Mutating a minibinder against a Deinococcus YlxR domain-containing protein

The target is a YlxR domain-containing protein from Deinococcus, or possibly one domain of it: MPLPTPTHVPERTCVACRRKRPQGELLRLTPQGQGWVVQQRNRTGRGLYVCADSPACWQEKPLRRAFRAQAGVVSALLQTHPTP

The starting design is a 94-residue minibinder: SARRALRLFRVAERLAVRYLKAGDRGNARAILNIMFRFLERQGVDVRDLRREIMRIYEKIMGTSSKRERARLAKEALKLFKQLERRLKRVLRNQ

Structure prediction before any mutation:
Amino acid sequence: MPLPTPTHVPERTCVACRRKRPQGELLRLTPQGQGWVVQQRNRTGRGLYVCADSPACWQEKPLRRAFRAQAGVVSALLQTHPTP
Amino acid sequence: SARRALRLFRVAERLAVRYLKAGDRGNARAILNIMFRFLERQGVDVRDLRREIMRIYEKIMGTSSKRERARLAKEALKLFKQLERRLKRVLRNQ
Repeated sequence: MPLPTPTHVPERTCVACRRKRPQGELLRLTPQGQGWVVQQRNRTGRGLYVCADSPACWQEKPLRRAFRAQAGVVSALLQTHPTP
Repeated sequence: SARRALRLFRVAERLAVRYLKAGDRGNARAILNIMFRFLERQGVDVRDLRREIMRIYEKIMGTSSKRERARLAKEALKLFKQLERRLKRVLRNQ
């Protein structure tokens, strides 16, 4: 009898659409200087999460609540982020 | 895809013009850096035009004239269009 696969993965809320999803389905944004970066691994501290597979969540408007004046920059960052 | 890459560049272009016209030093700098990094990842040489664009950026941040910022942002757009043509060329050769 195989060991049970973990049935729960840490979930986080997408700041754009407010859906709660497993962390692996989200991109993590962390502060760097006065801006933001997509953190691909080895993280400590706080982050904000946005759906990794939803272009609607990468638009400026849904990002405004979380990012305010930086929403345009974050939108561009998410849309241009390389996909592995 | 080549079509998607070009669409994304145009998004950055529109944001850059918006932030430059507004005189928004921080967001204009950030979007320009995103634009150049994106182009470098595509294999586009940006060194010469980056220098010219950043010179215009500094001029924009040094004036209080809204009309002058708009004029300078239009000049920057001409340079963004040159970068766009380079991007198209690189994407065709892949």

The site on the target is mostly helical, made up of E60, Q70, G72, V73, S75, A76, L77, Q79 and T80, with A69 and P82 in loops. The binder faces it with its first two helices. Every structure and outcome here comes from computational prediction and assessment of the interface, and none is measured. Mutations are always in the binder, and each mutant is built on and compared with the current lead, which at first is the starting design.

1. L8Y is predicted to be unfavorable for binding. In the current lead, L8 on helix 1 rests against the target's Q79 and T80. The tyrosine mutant cannot be placed reliably on the target, so its contacts are unknown. A plausible reading is that a long, rigid aromatic side chain fits this spot less well than a compact aliphatic one. L8 stays.

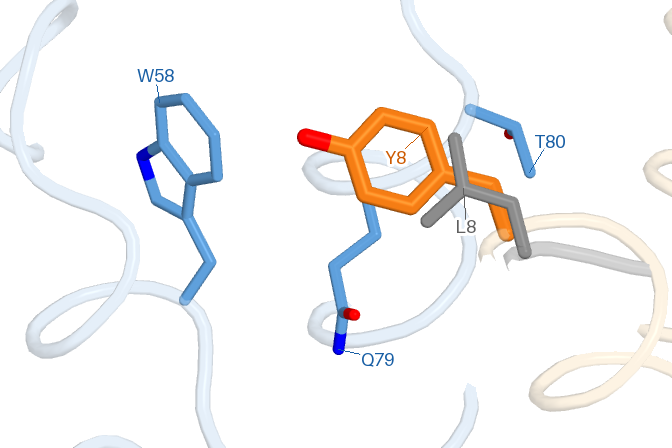
L8Y is shown beside the target's W58, Q79 and T80, with the old side chain in gray, the new one in orange and target residues in blue. The close-ups each come from a single predicted structure, whose polar contacts are dashed; the text counts only contacts that most of the models share.

2. Per the model, R18Y/F38N probably lowers affinity for the target by a wide margin. R18 on helix 1 forms a salt bridge with the target's E60, and F38 on helix 2 lies against the target's T80. The mutant gives up both a positive charge and a broad nonpolar ring, and it has no dependable docked position. Either loss could matter, and this pair cannot separate them. Neither mutation is kept.

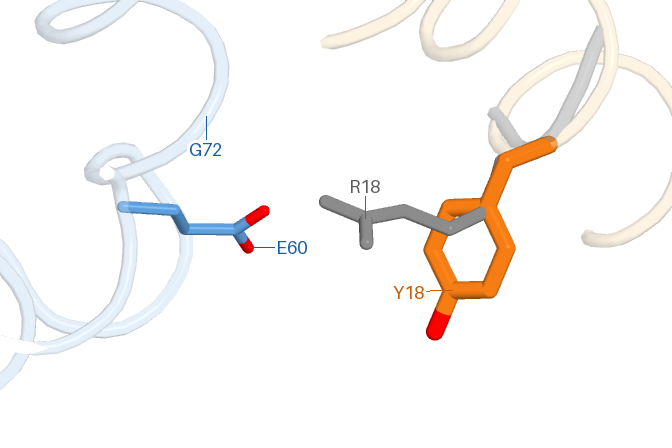
R18Y is shown near the target's E60 and G72, with the mutant laid onto the current lead's pose.

3. For the binder carrying R18Q, the predicted association with the target is disfavored relative to the current lead. Glutamine can donate hydrogen bonds, but it is shorter than arginine and neutral, so it cannot reproduce the salt bridge to the target's E60. The mutant's placement is uncertain, but the result suggests that polarity alone is not enough here. R18 is retained.

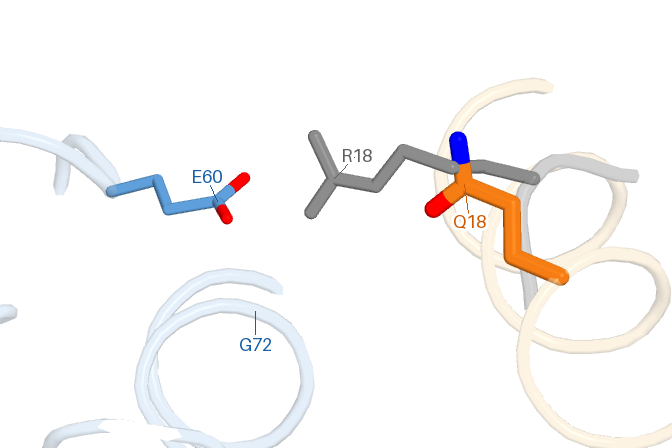
R18Q is shown with the target's E60 and G72.

4. Predicted binding with A30V worsens sharply. A30 on helix 2 touches the target's V73 with its single methyl group, and with valine the model finds no convincing arrangement of the two chains. Adding nonpolar bulk helps only where there is room. Here the branched side chain probably crowds a close approach, and valine is also a poorer helix former than alanine. A30 stays.

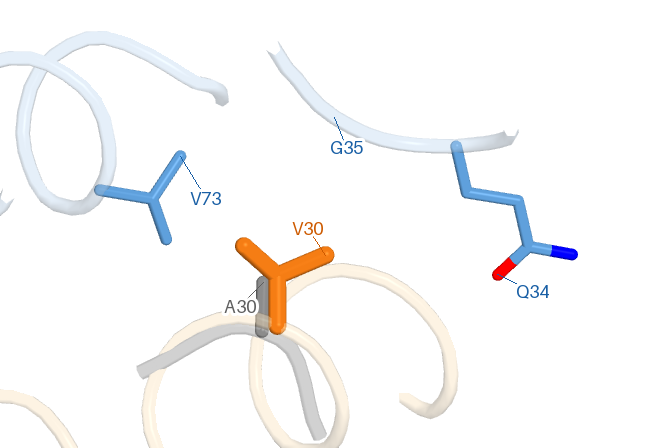
A30V is shown among the target's Q34, G35 and V73.

5. N27Y is predicted to be strongly unfavorable for binding. N27 on helix 2 does two jobs, hydrogen bonding to the backbone of the target's A69 while lying against its V73. No reliable complex emerges for the mutant. Tyrosine carries its polar group much farther out, so it probably cannot make the same bond, and its ring may be too large for the space. The mutation is dropped.

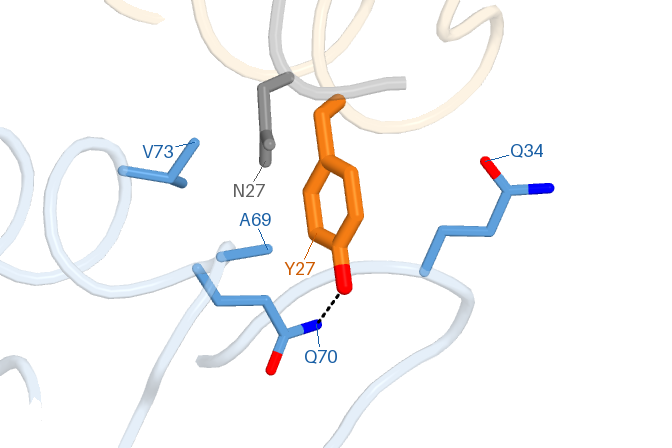
N27Y is shown with the target's Q34, A69, Q70 and V73.

6. Per the model, Y19E/R37Y probably lowers affinity for the target greatly. Y19 on helix 1 covers the target's V73 and hydrogen bonds to the backbone of its G72, whereas R37 on helix 2 has no lasting contact. The mutant's docking is unresolved. Trading a ring for a carboxylate beside a valine is the more obvious suspect, but the two mutations arrive together and neither can be singled out. The current lead is unchanged.

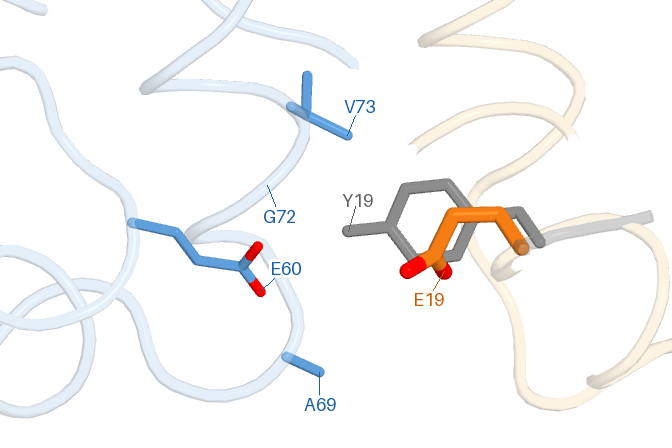
Y19E is shown near the target's E60, A69, G72 and V73.

7. For the binder carrying L15E, the computed association with the target is heavily disfavored relative to the current lead. L15 on helix 1 lies over the target's G72. Glycine has no side chain, so it leaves a shallow surface that a leucine can cover. Glutamate would presumably have to shed water there without gaining a charged partner, which may be why the mutant has no well-defined position. L15 remains.

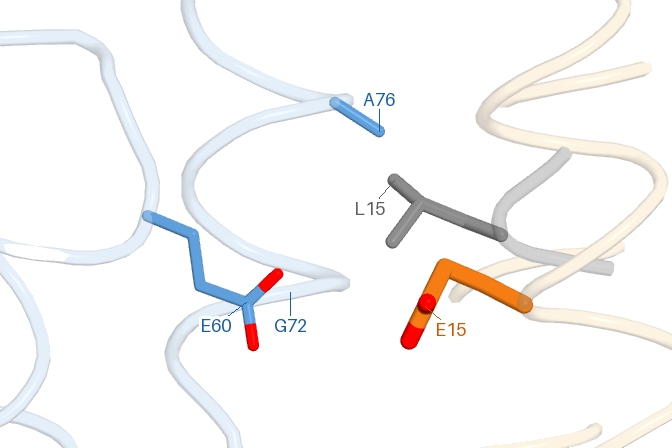
L15E is shown with the target's E60, G72 and A76.

8. Predicted binding with V11A/L15M worsens. V11 on helix 1 has no consistent contact with the target, while L15, one turn along, covers the target's G72. Both replacements are nonpolar, yet the mutant cannot be docked with confidence. A smaller residue at 11 and a more flexible one at 15 might loosen this face of the helix, though their separate effects are unknown. Both are discarded.

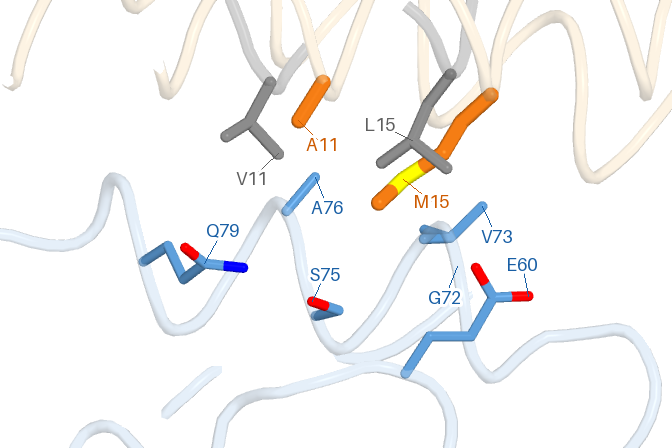
V11A and L15M are shown alongside the target's E60, G72, V73, S75, A76 and Q79.

9. I34Q is predicted to be highly unfavorable for binding. I34 on helix 2 nestles among the target's V73, A76 and L77, three residues with purely hydrocarbon side chains. With glutamine, the model no longer settles on a trustworthy complex. The likely reason is that an amide covers this greasy patch poorly and finds no side chain there to hydrogen bond with. I34 is kept.

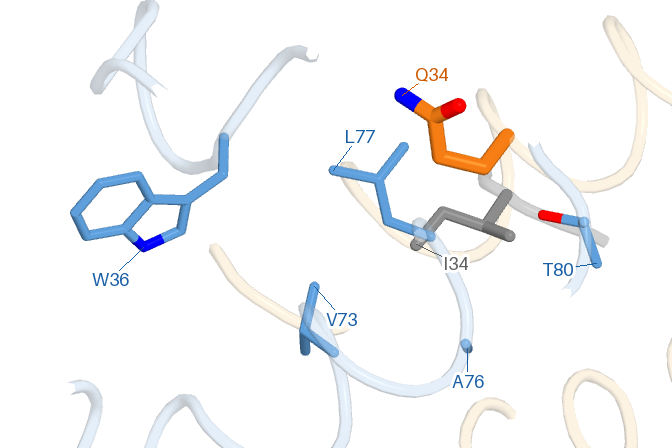
I34Q is shown with the target's W36, V73, A76, L77 and T80.

10. Per the model, R37E probably boosts affinity for the target. Neither arginine nor glutamate at this helix 2 position keeps up a contact with the target, so contacts do not explain the gain. Both proteins are rich in basic residues, and the charge reversal might ease repulsion between them or steady the binder's helix, but that is conjecture. The R37E mutant becomes the current lead.

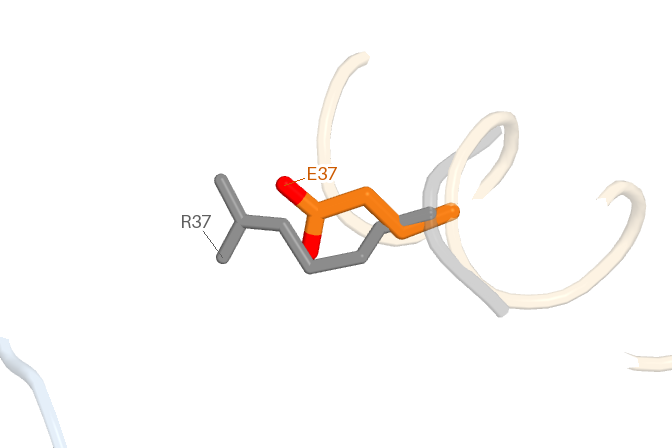
R37E is shown with no target residue close enough to be drawn.

11. For the binder carrying E75Q, the predicted association with the target is on par with the current lead. The binder's position 75 is on helix 4 and does not engage the target with either side chain. Removing this charge while keeping the shape seems to matter little, and the mutation is not carried forward.

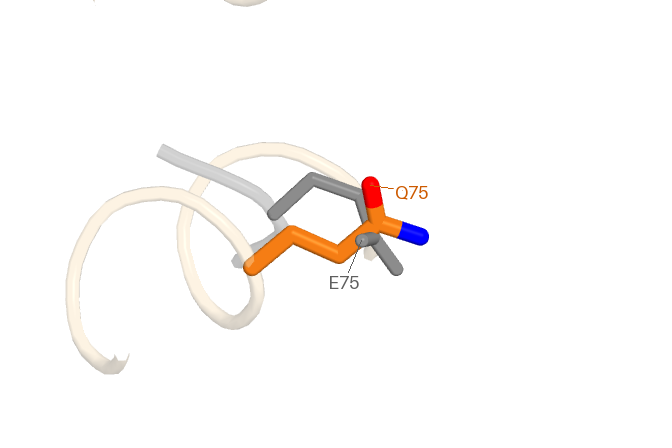
E75Q is shown on the binder, with no target residue within drawing range.

12. Predicted binding with S64K holds. S64 sits in a binder loop, and neither it nor the longer, positively charged lysine finds a regular partner on the target. The loop appears to tolerate the swap without gaining from it, so the current lead keeps serine.

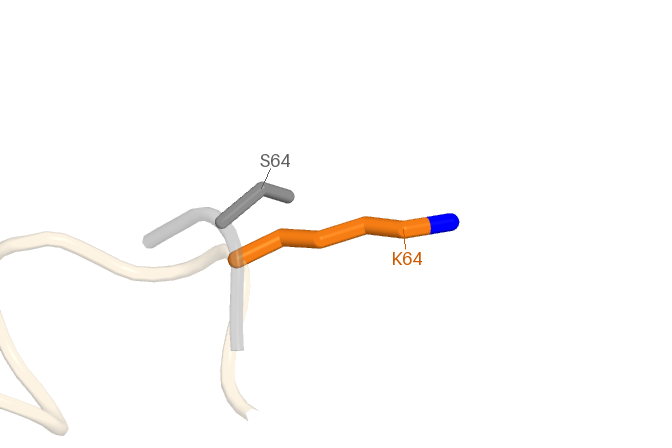
S64K is shown without target residues, since none lies near enough.

13. V11L is predicted to be strongly favorable for binding. Valine at this helix 1 position makes no sustained contact, whereas leucine reaches far enough to brush the target's A76 and Q79. It may fill a gap between the binder's L8 and L15, extending the nonpolar face. The new contacts are light for so large a gain, so leucine's greater preference for helices may also contribute. The current lead now carries V11L/R37E.

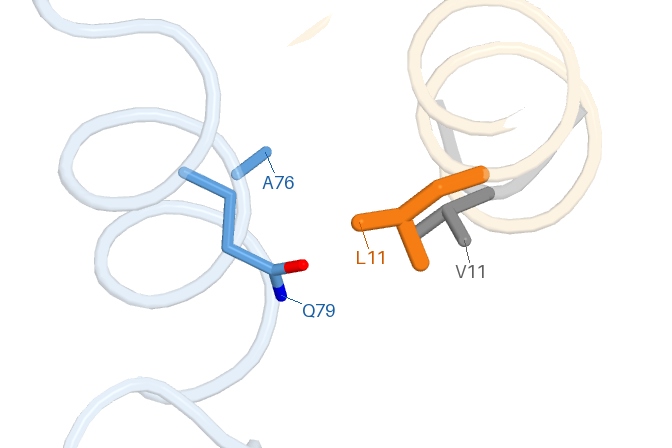
V11L is shown beside the target's A76 and Q79.

14. Per the model, I31E probably lowers affinity for the target drastically. I31 on helix 2 only grazes the target's V73 and A76, yet the glutamate mutant has no credible placement. A light contact need not mean a tolerant position. A charge here probably sits badly at the edge of the nonpolar patch, and it could also disturb packing between the binder's own helices. I31 stays.

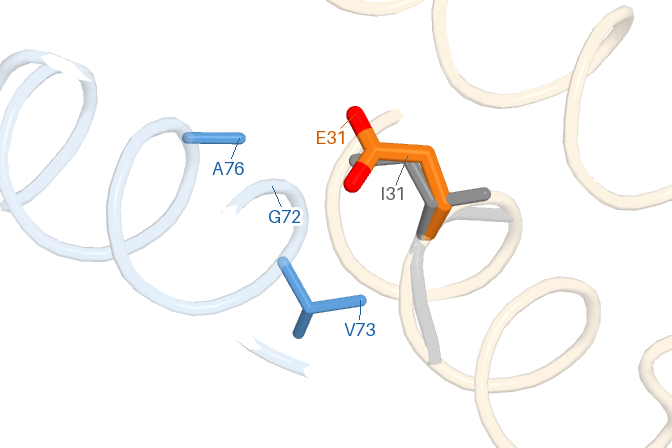
I31E is shown near the target's G72, V73 and A76, with the mutant superimposed on the current lead's pose.

15. For the binder carrying R50K, the modelled association with the target is level with the current lead. Position 50 on helix 3 has no persistent contact before or after, and the positive charge is preserved. So conservative a swap would be expected to do little, and it is not adopted.

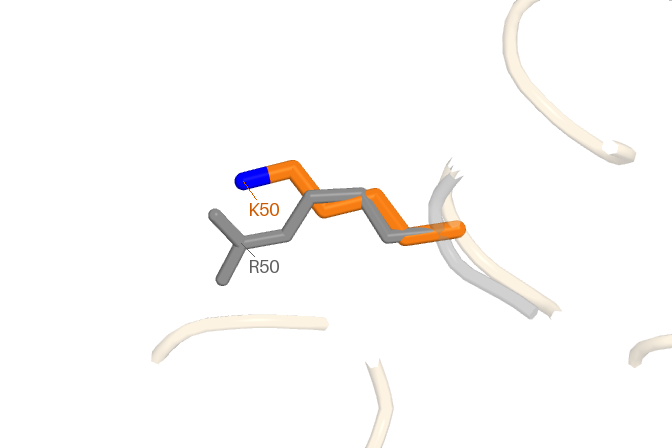
R50K is shown with no target residue near enough to appear.

16. Predicted binding with R18Y worsens greatly. Tyrosine cannot replace the salt bridge to the target's E60, and the mutant's position on the target is indeterminate. Unlike mutant 2, this one isolates R18Y, which does heavy damage alone, at least in the current lead. Together with R18Q, it suggests that the position needs a long, positively charged side chain, with a rigid ring tolerated even less than a flexible amide. R18 is retained.

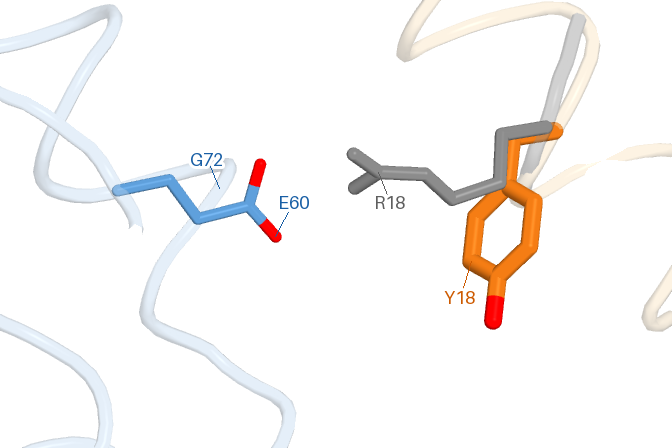
R18Y is shown next to the target's E60 and G72.

17. Y19R is predicted to be very unfavorable for binding. In the current lead, Y19 lies against the target's V73 and hydrogen bonds to the backbone at both A69 and G72. Arginine is a capable hydrogen bond donor, yet the mutant yields no reliable complex. With Y19E also part of a poorly faring mutant, the simplest inference is that this spot prefers an uncharged ring to a charge of either sign. Y19 stays.

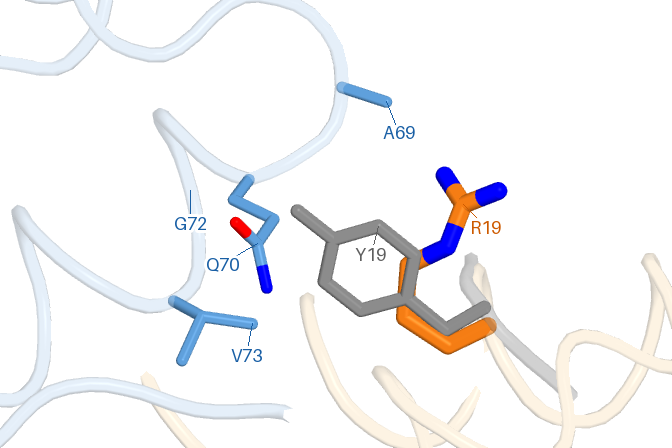
Y19R is shown among the target's A69, Q70, G72 and V73.

18. Per the model, L8I/I60V probably boosts affinity for the target. I8 meets the target's Q79 and T80 just as leucine does, and the binder's position 60, on helix 3, makes no stable contact as either residue. Elsewhere, Y19 loses its hydrogen bonds to the target's A69 and G72 backbone, and N27 loses a contact with the target's Q70. These changes do not explain the gain, and neither mutation can be credited alone. Both are carried forward.

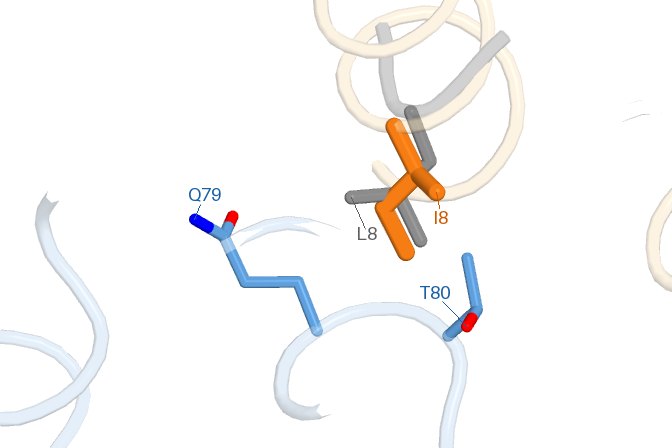
L8I is shown against the target's Q79 and T80.

The best design overall carries L8I/V11L/R37E/I60V. Its interface is modelled with confidence, and it is predicted to bind far better than the starting design.

Its sequence is: SARRALRIFRLAERLAVRYLKAGDRGNARAILNIMFEFLERQGVDVRDLRREIMRIYEKVMGTSSKRERARLAKEALKLFKQLERRLKRVLRNQ

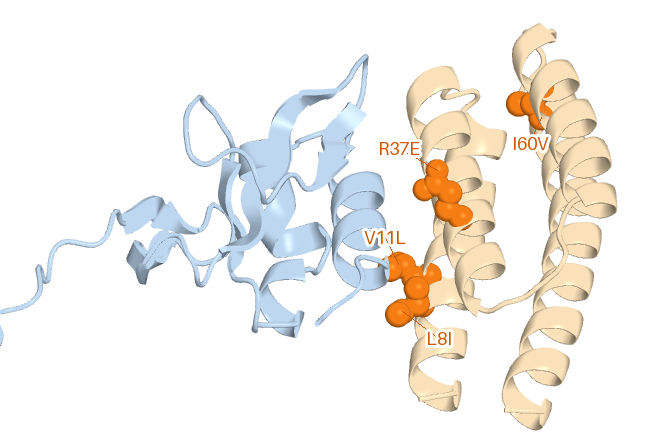
The whole final complex is shown with the target in pale blue, the binder in pale orange and the side chains that differ from the start as orange spheres.

For this target, the predictions favor a closely fitted nonpolar face with a few well-placed polar groups. On binder helix 1, that means isoleucine or leucine at 8 against the target's Q79 and T80, leucine at 11 reaching A76, and leucine at 15 over G72. The binder's R18 supplies the salt bridge to the target's E60. Its Y19 covers the target's V73, and that ring contact probably matters more than its hydrogen bonds, which the best design does without.

On binder helix 2, the predictions favor asparagine at 27 for the target's A69 backbone, a small alanine at 30 against V73, and nonpolar isoleucines at 31 and 34. In the final model, I34 meets the target's A76, L77 and T80. The binder's F38 also rests on T80, and its R41 hydrogen bonds to the T80 backbone and touches P82, though F38 is never mutated alone and R41 not at all. Glutamate is favored over arginine at 37, for reasons the contacts leave open.

The predictions argue against tyrosine at binder positions 8 and 27, extra bulk at 30, a charge at 15, 19 or 31, a polar side chain at 34, and any loss of the positive charge at 18.